Tuning a nanobody against a Shewanella ABM domain

The target is an ABM domain-containing protein from Shewanella. The site spans a helical surface and a neighboring strand, with hydrophobic side chains between them and acidic residues around the edges.

Target sequence: MKITVFAQIKAHSGQSDALFNILKQLVSDTHTEAGCVEYTLHRSLDNANHFWMYEVWQSQAALDAHMASHHFNAFVVASEALVEKVEIHKSYAC

Starting nanobody: QVQLQESGGGLVQPGGSLRLSCAASGFTLSEYWMYWVRQAPEKGLEWVSTIIDRSNNTYYKDSVKGRFTVSRDNAKNTLYLQMNSLKPEDAAQYYCARPEDGSFLLKYRGQGTQVTVSS

Residues are numbered sequentially along each chain, not by an antibody scheme. All structures and effects described here are computed rather than measured, with each mutant judged at its predicted interface. Mutations are always in the nanobody, and each mutant is built on and compared with the current lead, initially the starting sequence.

What does Tyr59Phe do in CDR2? Prediction: it is neutral, and Tyr59 stays. Either ring rests against target Ala68, so the tyrosine hydroxyl appears to add little.

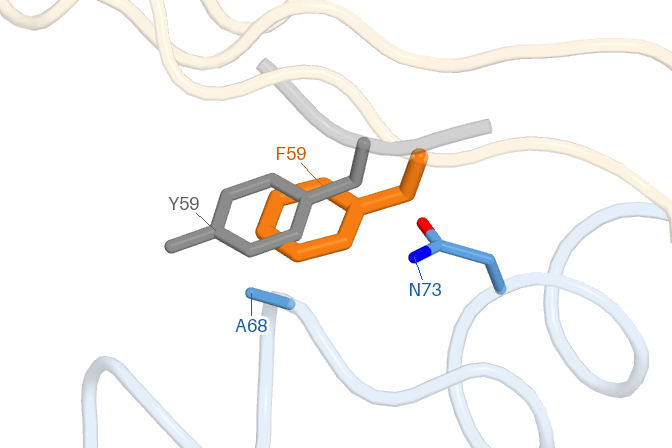
Tyr59Phe near target Ala68 and Asn73, with the old side chain gray, the new one orange and target residues blue. The close-ups each come from a single predicted structure, whose polar contacts are dashed; the text follows the consensus of the predictions, so the two can differ.

How does Gly102Phe+Ser103Phe+Phe104Trp fare in CDR3? Prediction: it ranks far worse and is dropped. In the current lead, Gly102 forms a backbone hydrogen bond with target Ile88, Ser103 lies against target Val86, and Phe104 nestles among target Ile9, Phe72, Phe75, Val76 and Val86. The mutant cannot be placed reliably on the target. Crowding is plausible, but no single mutation can be blamed.

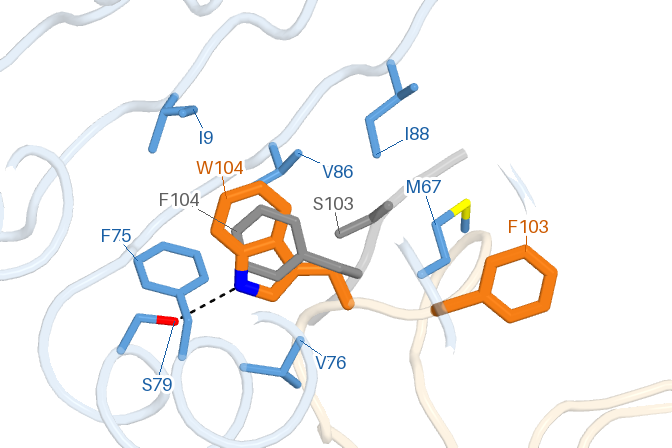
Phe104Trp and Ser103Phe with target residues including Ile9, Phe75 and Val86.

What about Phe104Leu alone? Prediction: it is strongly deleterious, so Phe104 stays. Leucine is hydrophobic too, yet the modelled binding arrangement becomes uncertain. The pocket lined by target Phe72 and Phe75 may need a broad, flat ring to fill it.

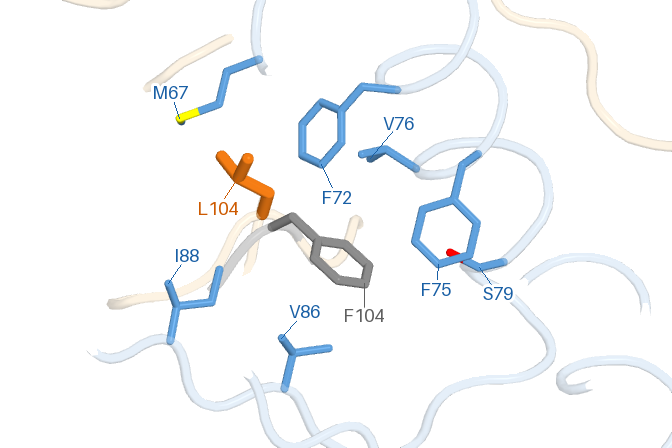
Phe104Leu with target residues including Phe72, Phe75 and Val76.

Where does Gly102Leu+Ser103Tyr+Phe104Ala land? Prediction: it comes out far behind and is set aside. There is no dependable pose to read contacts from. Alanine removes the ring from the pocket while both neighbors grow, and any of these changes could contribute.

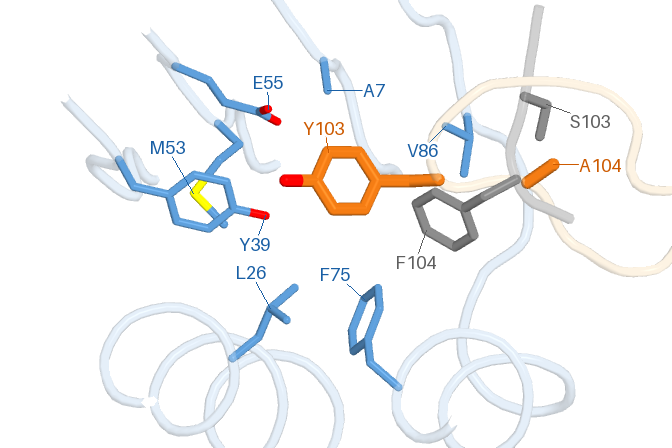
Ser103Tyr and Phe104Ala laid onto the current lead's pose, with target residues including Phe75 and Val86.

What happens with Tyr35His in CDR1? Prediction: it ranks far better and becomes the current lead. Both side chains only graze target Asn73, so the contacts do not explain the gain. The smaller ring may fit more comfortably beside the target helix.

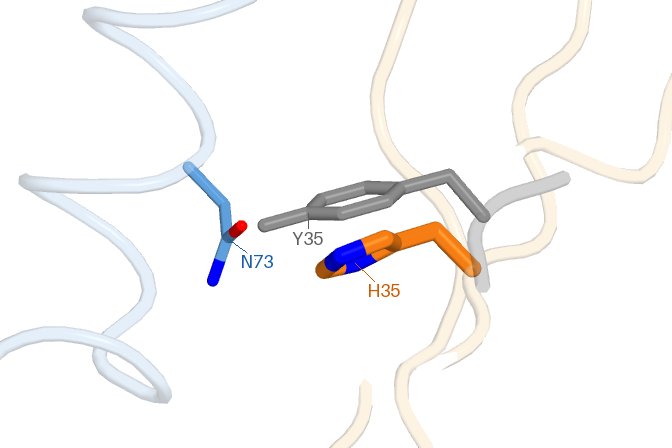
Tyr35His beside target Asn73.

How do the charges of Tyr59Glu+Gly102Lys+Leu105Asp play out? Prediction: computed affinity falls sharply, and none is kept. Glu59 still meets target Ala68, which nanobody Ile52 now also touches, and Lys102 retains the backbone bond to target Ile88. Asp105, however, loses leucine's packing against target Val83, Lys85 and Val86. A carboxylate probably suits that largely nonpolar patch poorly, though its effect is not isolated.

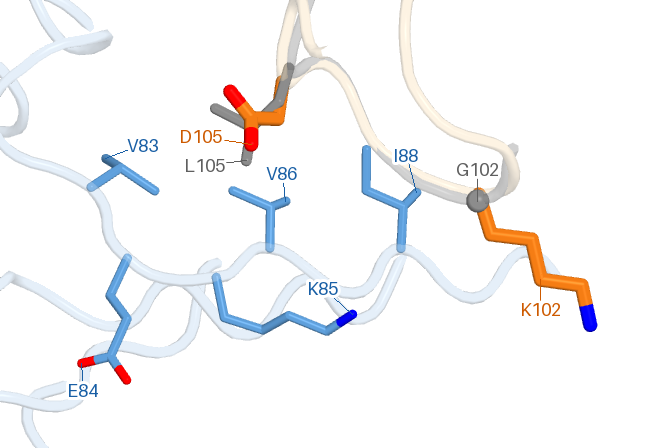
Gly102Lys and Leu105Asp with target residues including Val83, Val86 and Ile88.

Does Leu105Val in CDR3 matter? Prediction: it is neutral, and Leu105 remains. The shorter valine keeps contact with target Val86 while giving up Val83 and Lys85, suggesting that partial hydrophobic coverage is enough here.

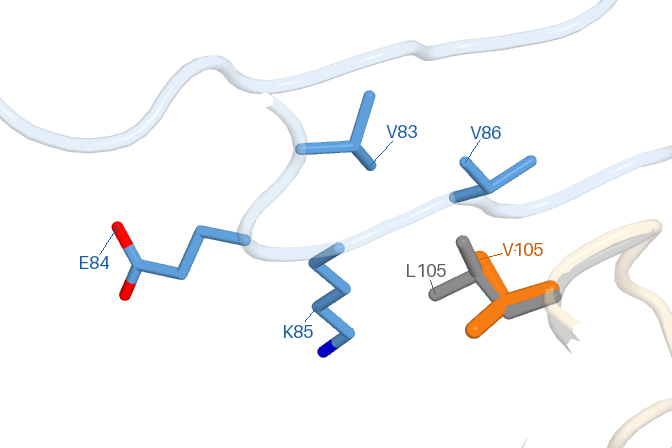
Leu105Val beside target Val83, Glu84, Lys85 and Val86.

What comes of Gly102Met? Prediction: it ranks about the same and is not carried forward. The backbone bond to target Ile88 persists, and methionine adds packing against target His89. There seems to be room for a side chain, but an extra contact need not improve a design.

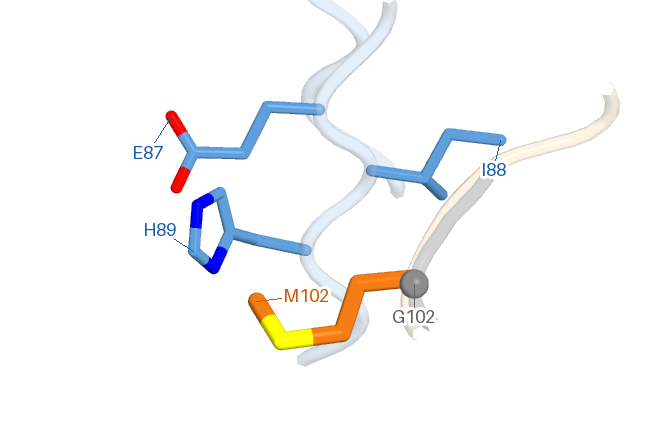
Gly102Met beside target Glu87, Ile88 and His89.

How does CDR2 take Thr50His? Prediction: the mutant comes out far behind, so Thr50 stays. Threonine, hydrogen bonded to target Asn73 in the starting design, only brushes it in the current lead. Histidine instead presses against target Ala68. Its ring may be too bulky here, although the contacts alone do not show why it fares so poorly.

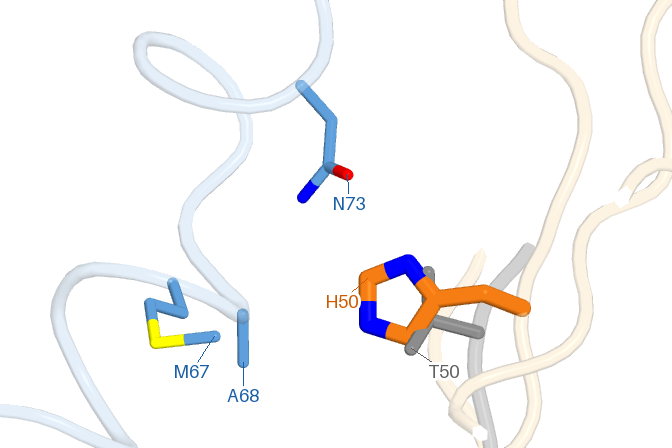
Thr50His near target Met67, Ala68 and Asn73.

What is the effect of Tyr59Gly+Ser103Met+Leu105Asn? Prediction: it is strongly deleterious and is discarded. Gly59 hardly reaches target Ala68, Met103 trades target Val86 for Met67 and Ile88, and Asn105 has no lasting contact. Nanobody Trp33 also loses target Asp64 and Ala68, and Gly102 loses its backbone bond. New hydrogen bonds from nanobody Thr50 to target Asn73 and nanobody Asp62 to target His70 apparently cannot make up for this wider rearrangement.

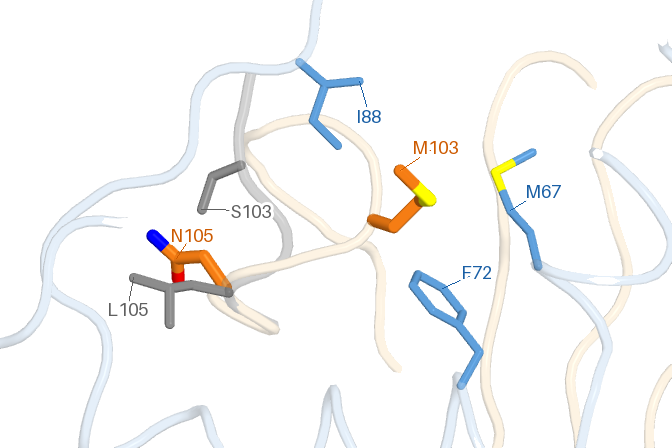
Ser103Met and Leu105Asn with target Met67, Phe72 and Ile88, the old binder laid onto the new pose.

And Ser103Val by itself? Prediction: it ranks far worse, and serine is retained. Valine touches target Ile88 as well as Val86, but the bond between nanobody Gly102 and target Ile88 disappears, and nanobody Phe104 loses target Ile9. The branched side chain seems to push its neighbors out of position.

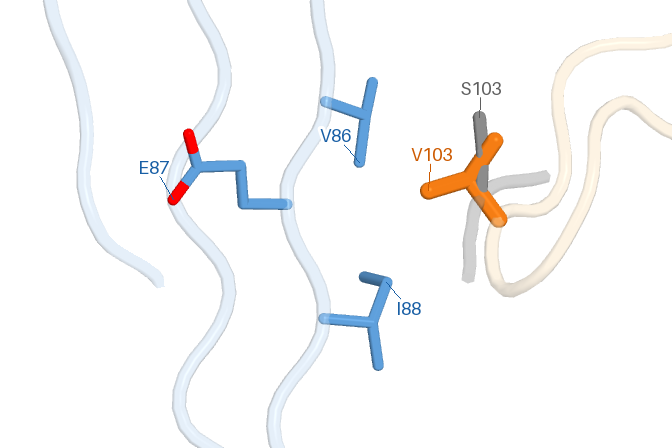
Ser103Val beside target Val86, Glu87 and Ile88.

How does Leu105Met compare? Prediction: it comes out level, leaving the current lead in place. Methionine covers target Val83 and Val86 but not Lys85. As with valine, hydrophobic character appears to matter more than exact shape.

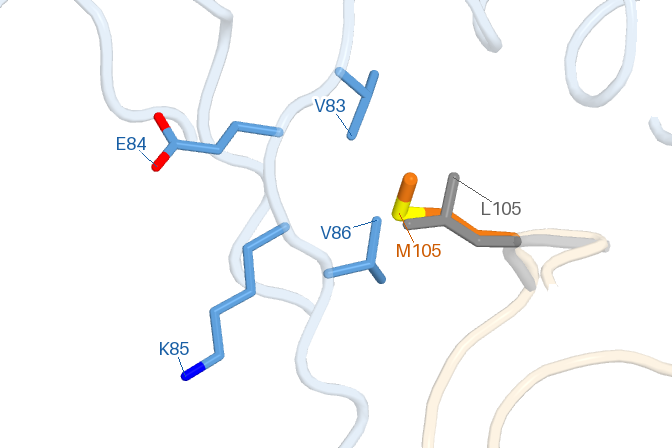
Leu105Met beside target Val83, Glu84, Lys85 and Val86.

What does Ile52Arg+Arg54Tyr+Gly102Asn do across CDR2 and CDR3? Prediction: it is beneficial, and this mutant becomes the current lead. Ile52 had no stable contact, but Arg52 takes over the salt bridge to target Asp64 from position 54, where tyrosine finds no steady partner. Asn102 preserves the backbone bond to target Ile88. Position 52 may be a better base for the positive charge, though the mutations share the credit.

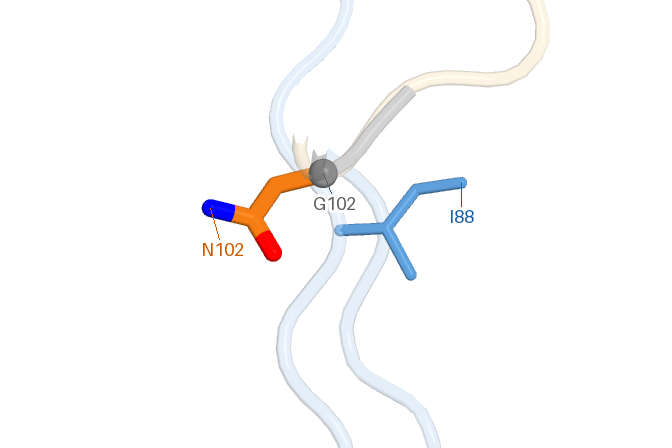
Gly102Asn beside target Ile88.

What follows from Phe104Gly? Prediction: modelled affinity falls steeply, and the mutation is dropped. With no side chain to fill the pocket, glycine merely skims target Val76 and Ile88, and nanobody Leu105 slips off target Lys85. Lost hydrophobic burial is the likely cost.

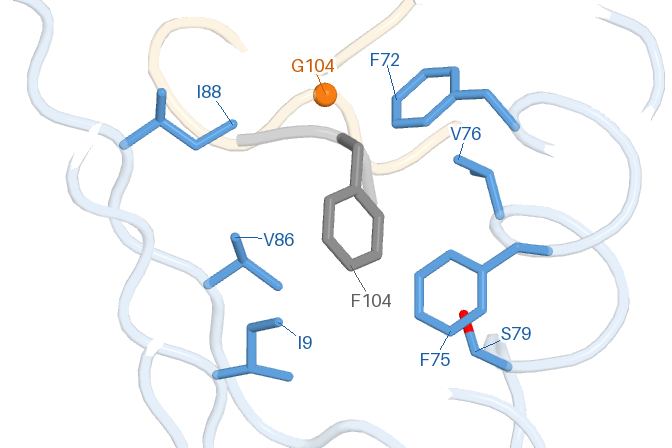
Phe104Gly with target residues including Ile9, Phe72 and Phe75.

How about Phe104Val? Prediction: it ranks far worse, so phenylalanine stays. Valine reaches target Phe72, Val76 and Ile88 but lacks the ring's contacts with target Ile9, Phe75 and Val86. Nanobody Ser103 gains a hydrogen bond to the backbone of target Val86, which seems poor compensation for a partly empty pocket.

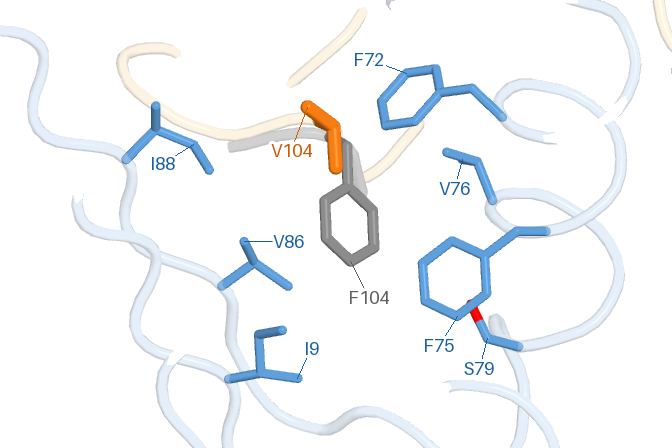
Phe104Val with target residues including Phe72, Val76 and Ile88.

Does Tyr59Trp change things? Prediction: it is neutral and is not kept. Tryptophan leans on target Ala68 just as tyrosine and phenylalanine do. A small methyl group probably offers a larger ring little more to cover.

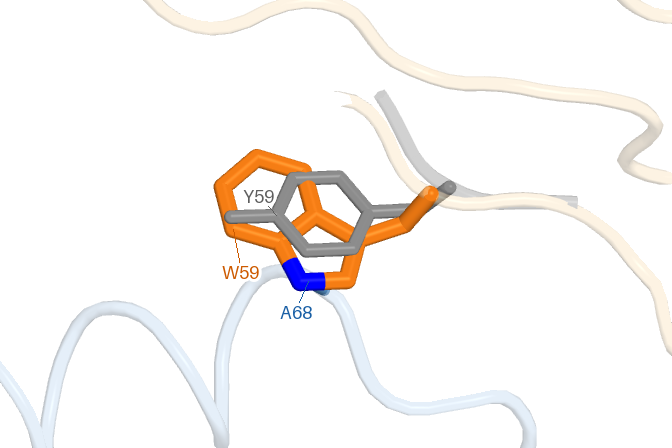
Tyr59Trp beside target Ala68.

Where does Asn102Val rank? Prediction: it comes out far behind, and Asn102 stays. The backbone bond to target Ile88 survives, so the contacts leave the drop unexplained. Unlike glycine, methionine and asparagine, valine branches right beside the backbone, which might strain this part of the loop.

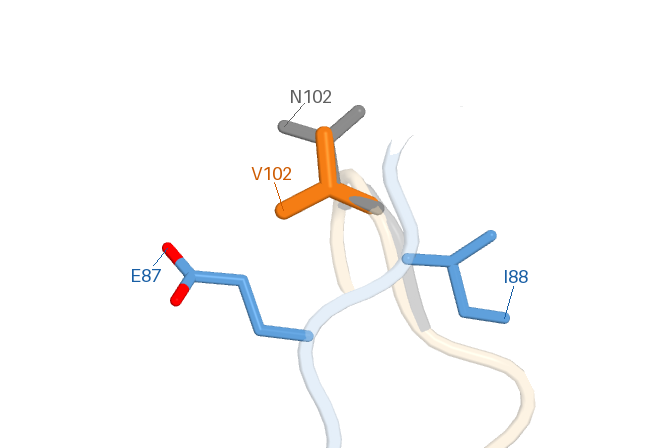
Asn102Val beside target Glu87 and Ile88.

What happens with His35Asp+Asn102Gly+Ser103Phe? Prediction: it is strongly deleterious, and the current lead stands. No trustworthy placement on the target emerges. Glycine at 102 was workable earlier, so suspicion falls on the new charge near target Asn73 or the bulk near target Val86, but these cannot be separated.

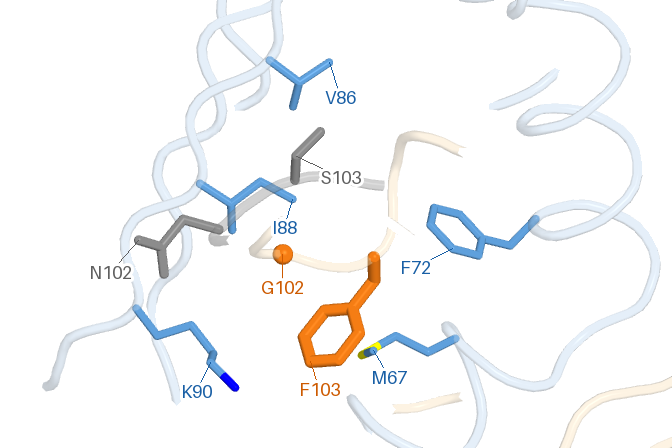
Ser103Phe and Asn102Gly laid onto the current lead's pose, with target residues including Met67, Val86 and Ile88.

What does Arg52Lys do? Prediction: computed affinity rises, and the mutant becomes the current lead. Lysine keeps the salt bridge to target Asp64 and also packs against that residue. Since the charge is unchanged, a closer fit of the slimmer side chain is the likely reason.

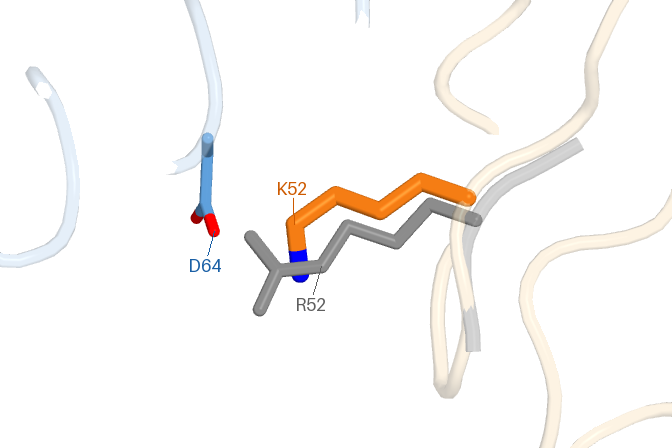
Arg52Lys beside target Asp64.

The best design overall is Tyr35His+Ile52Lys+Arg54Tyr+Gly102Asn, which ranks far better than the start and has a confidently predicted interface.

Final sequence: QVQLQESGGGLVQPGGSLRLSCAASGFTLSEYWMHWVRQAPEKGLEWVSTIKDYSNNTYYKDSVKGRFTVSRDNAKNTLYLQMNSLKPEDAAQYYCARPEDNSFLLKYRGQGTQVTVSS

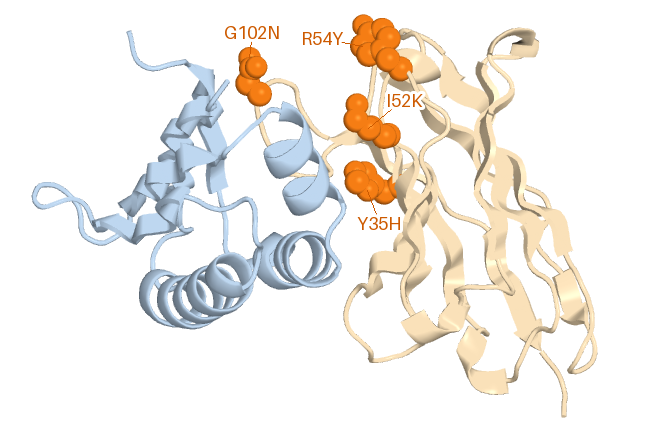
The final complex, with the target pale blue, the nanobody pale orange and side chains that differ from the start as orange spheres.

The predictions favor a binder that fills this target's hydrophobic pocket with phenylalanine at 104, where leucine, valine and glycine all fall far short. Next to it, they favor a small serine at 103 and a residue at 102 that pairs its backbone with target Ile88. Glycine, methionine and asparagine are all accommodated at 102. Position 105 appears to need a hydrophobic side chain against target Val86, whether leucine, valine or methionine.

On the helical side, the predictions favor histidine over tyrosine at 35, threonine over histidine at 50, and lysine at 52 facing target Asp64, while tyrosine, phenylalanine and tryptophan serve equally at 59. Nanobody Trp33, Leu45, Trp47 and Leu106 supply further packing, and Arg109 forms a salt bridge with target Glu80, though none of these is varied here. The changes to avoid are shrinking 104, placing valine at 102 or 103 and, on the weaker evidence of combined mutations, adding bulk at 103 or polarity at 105.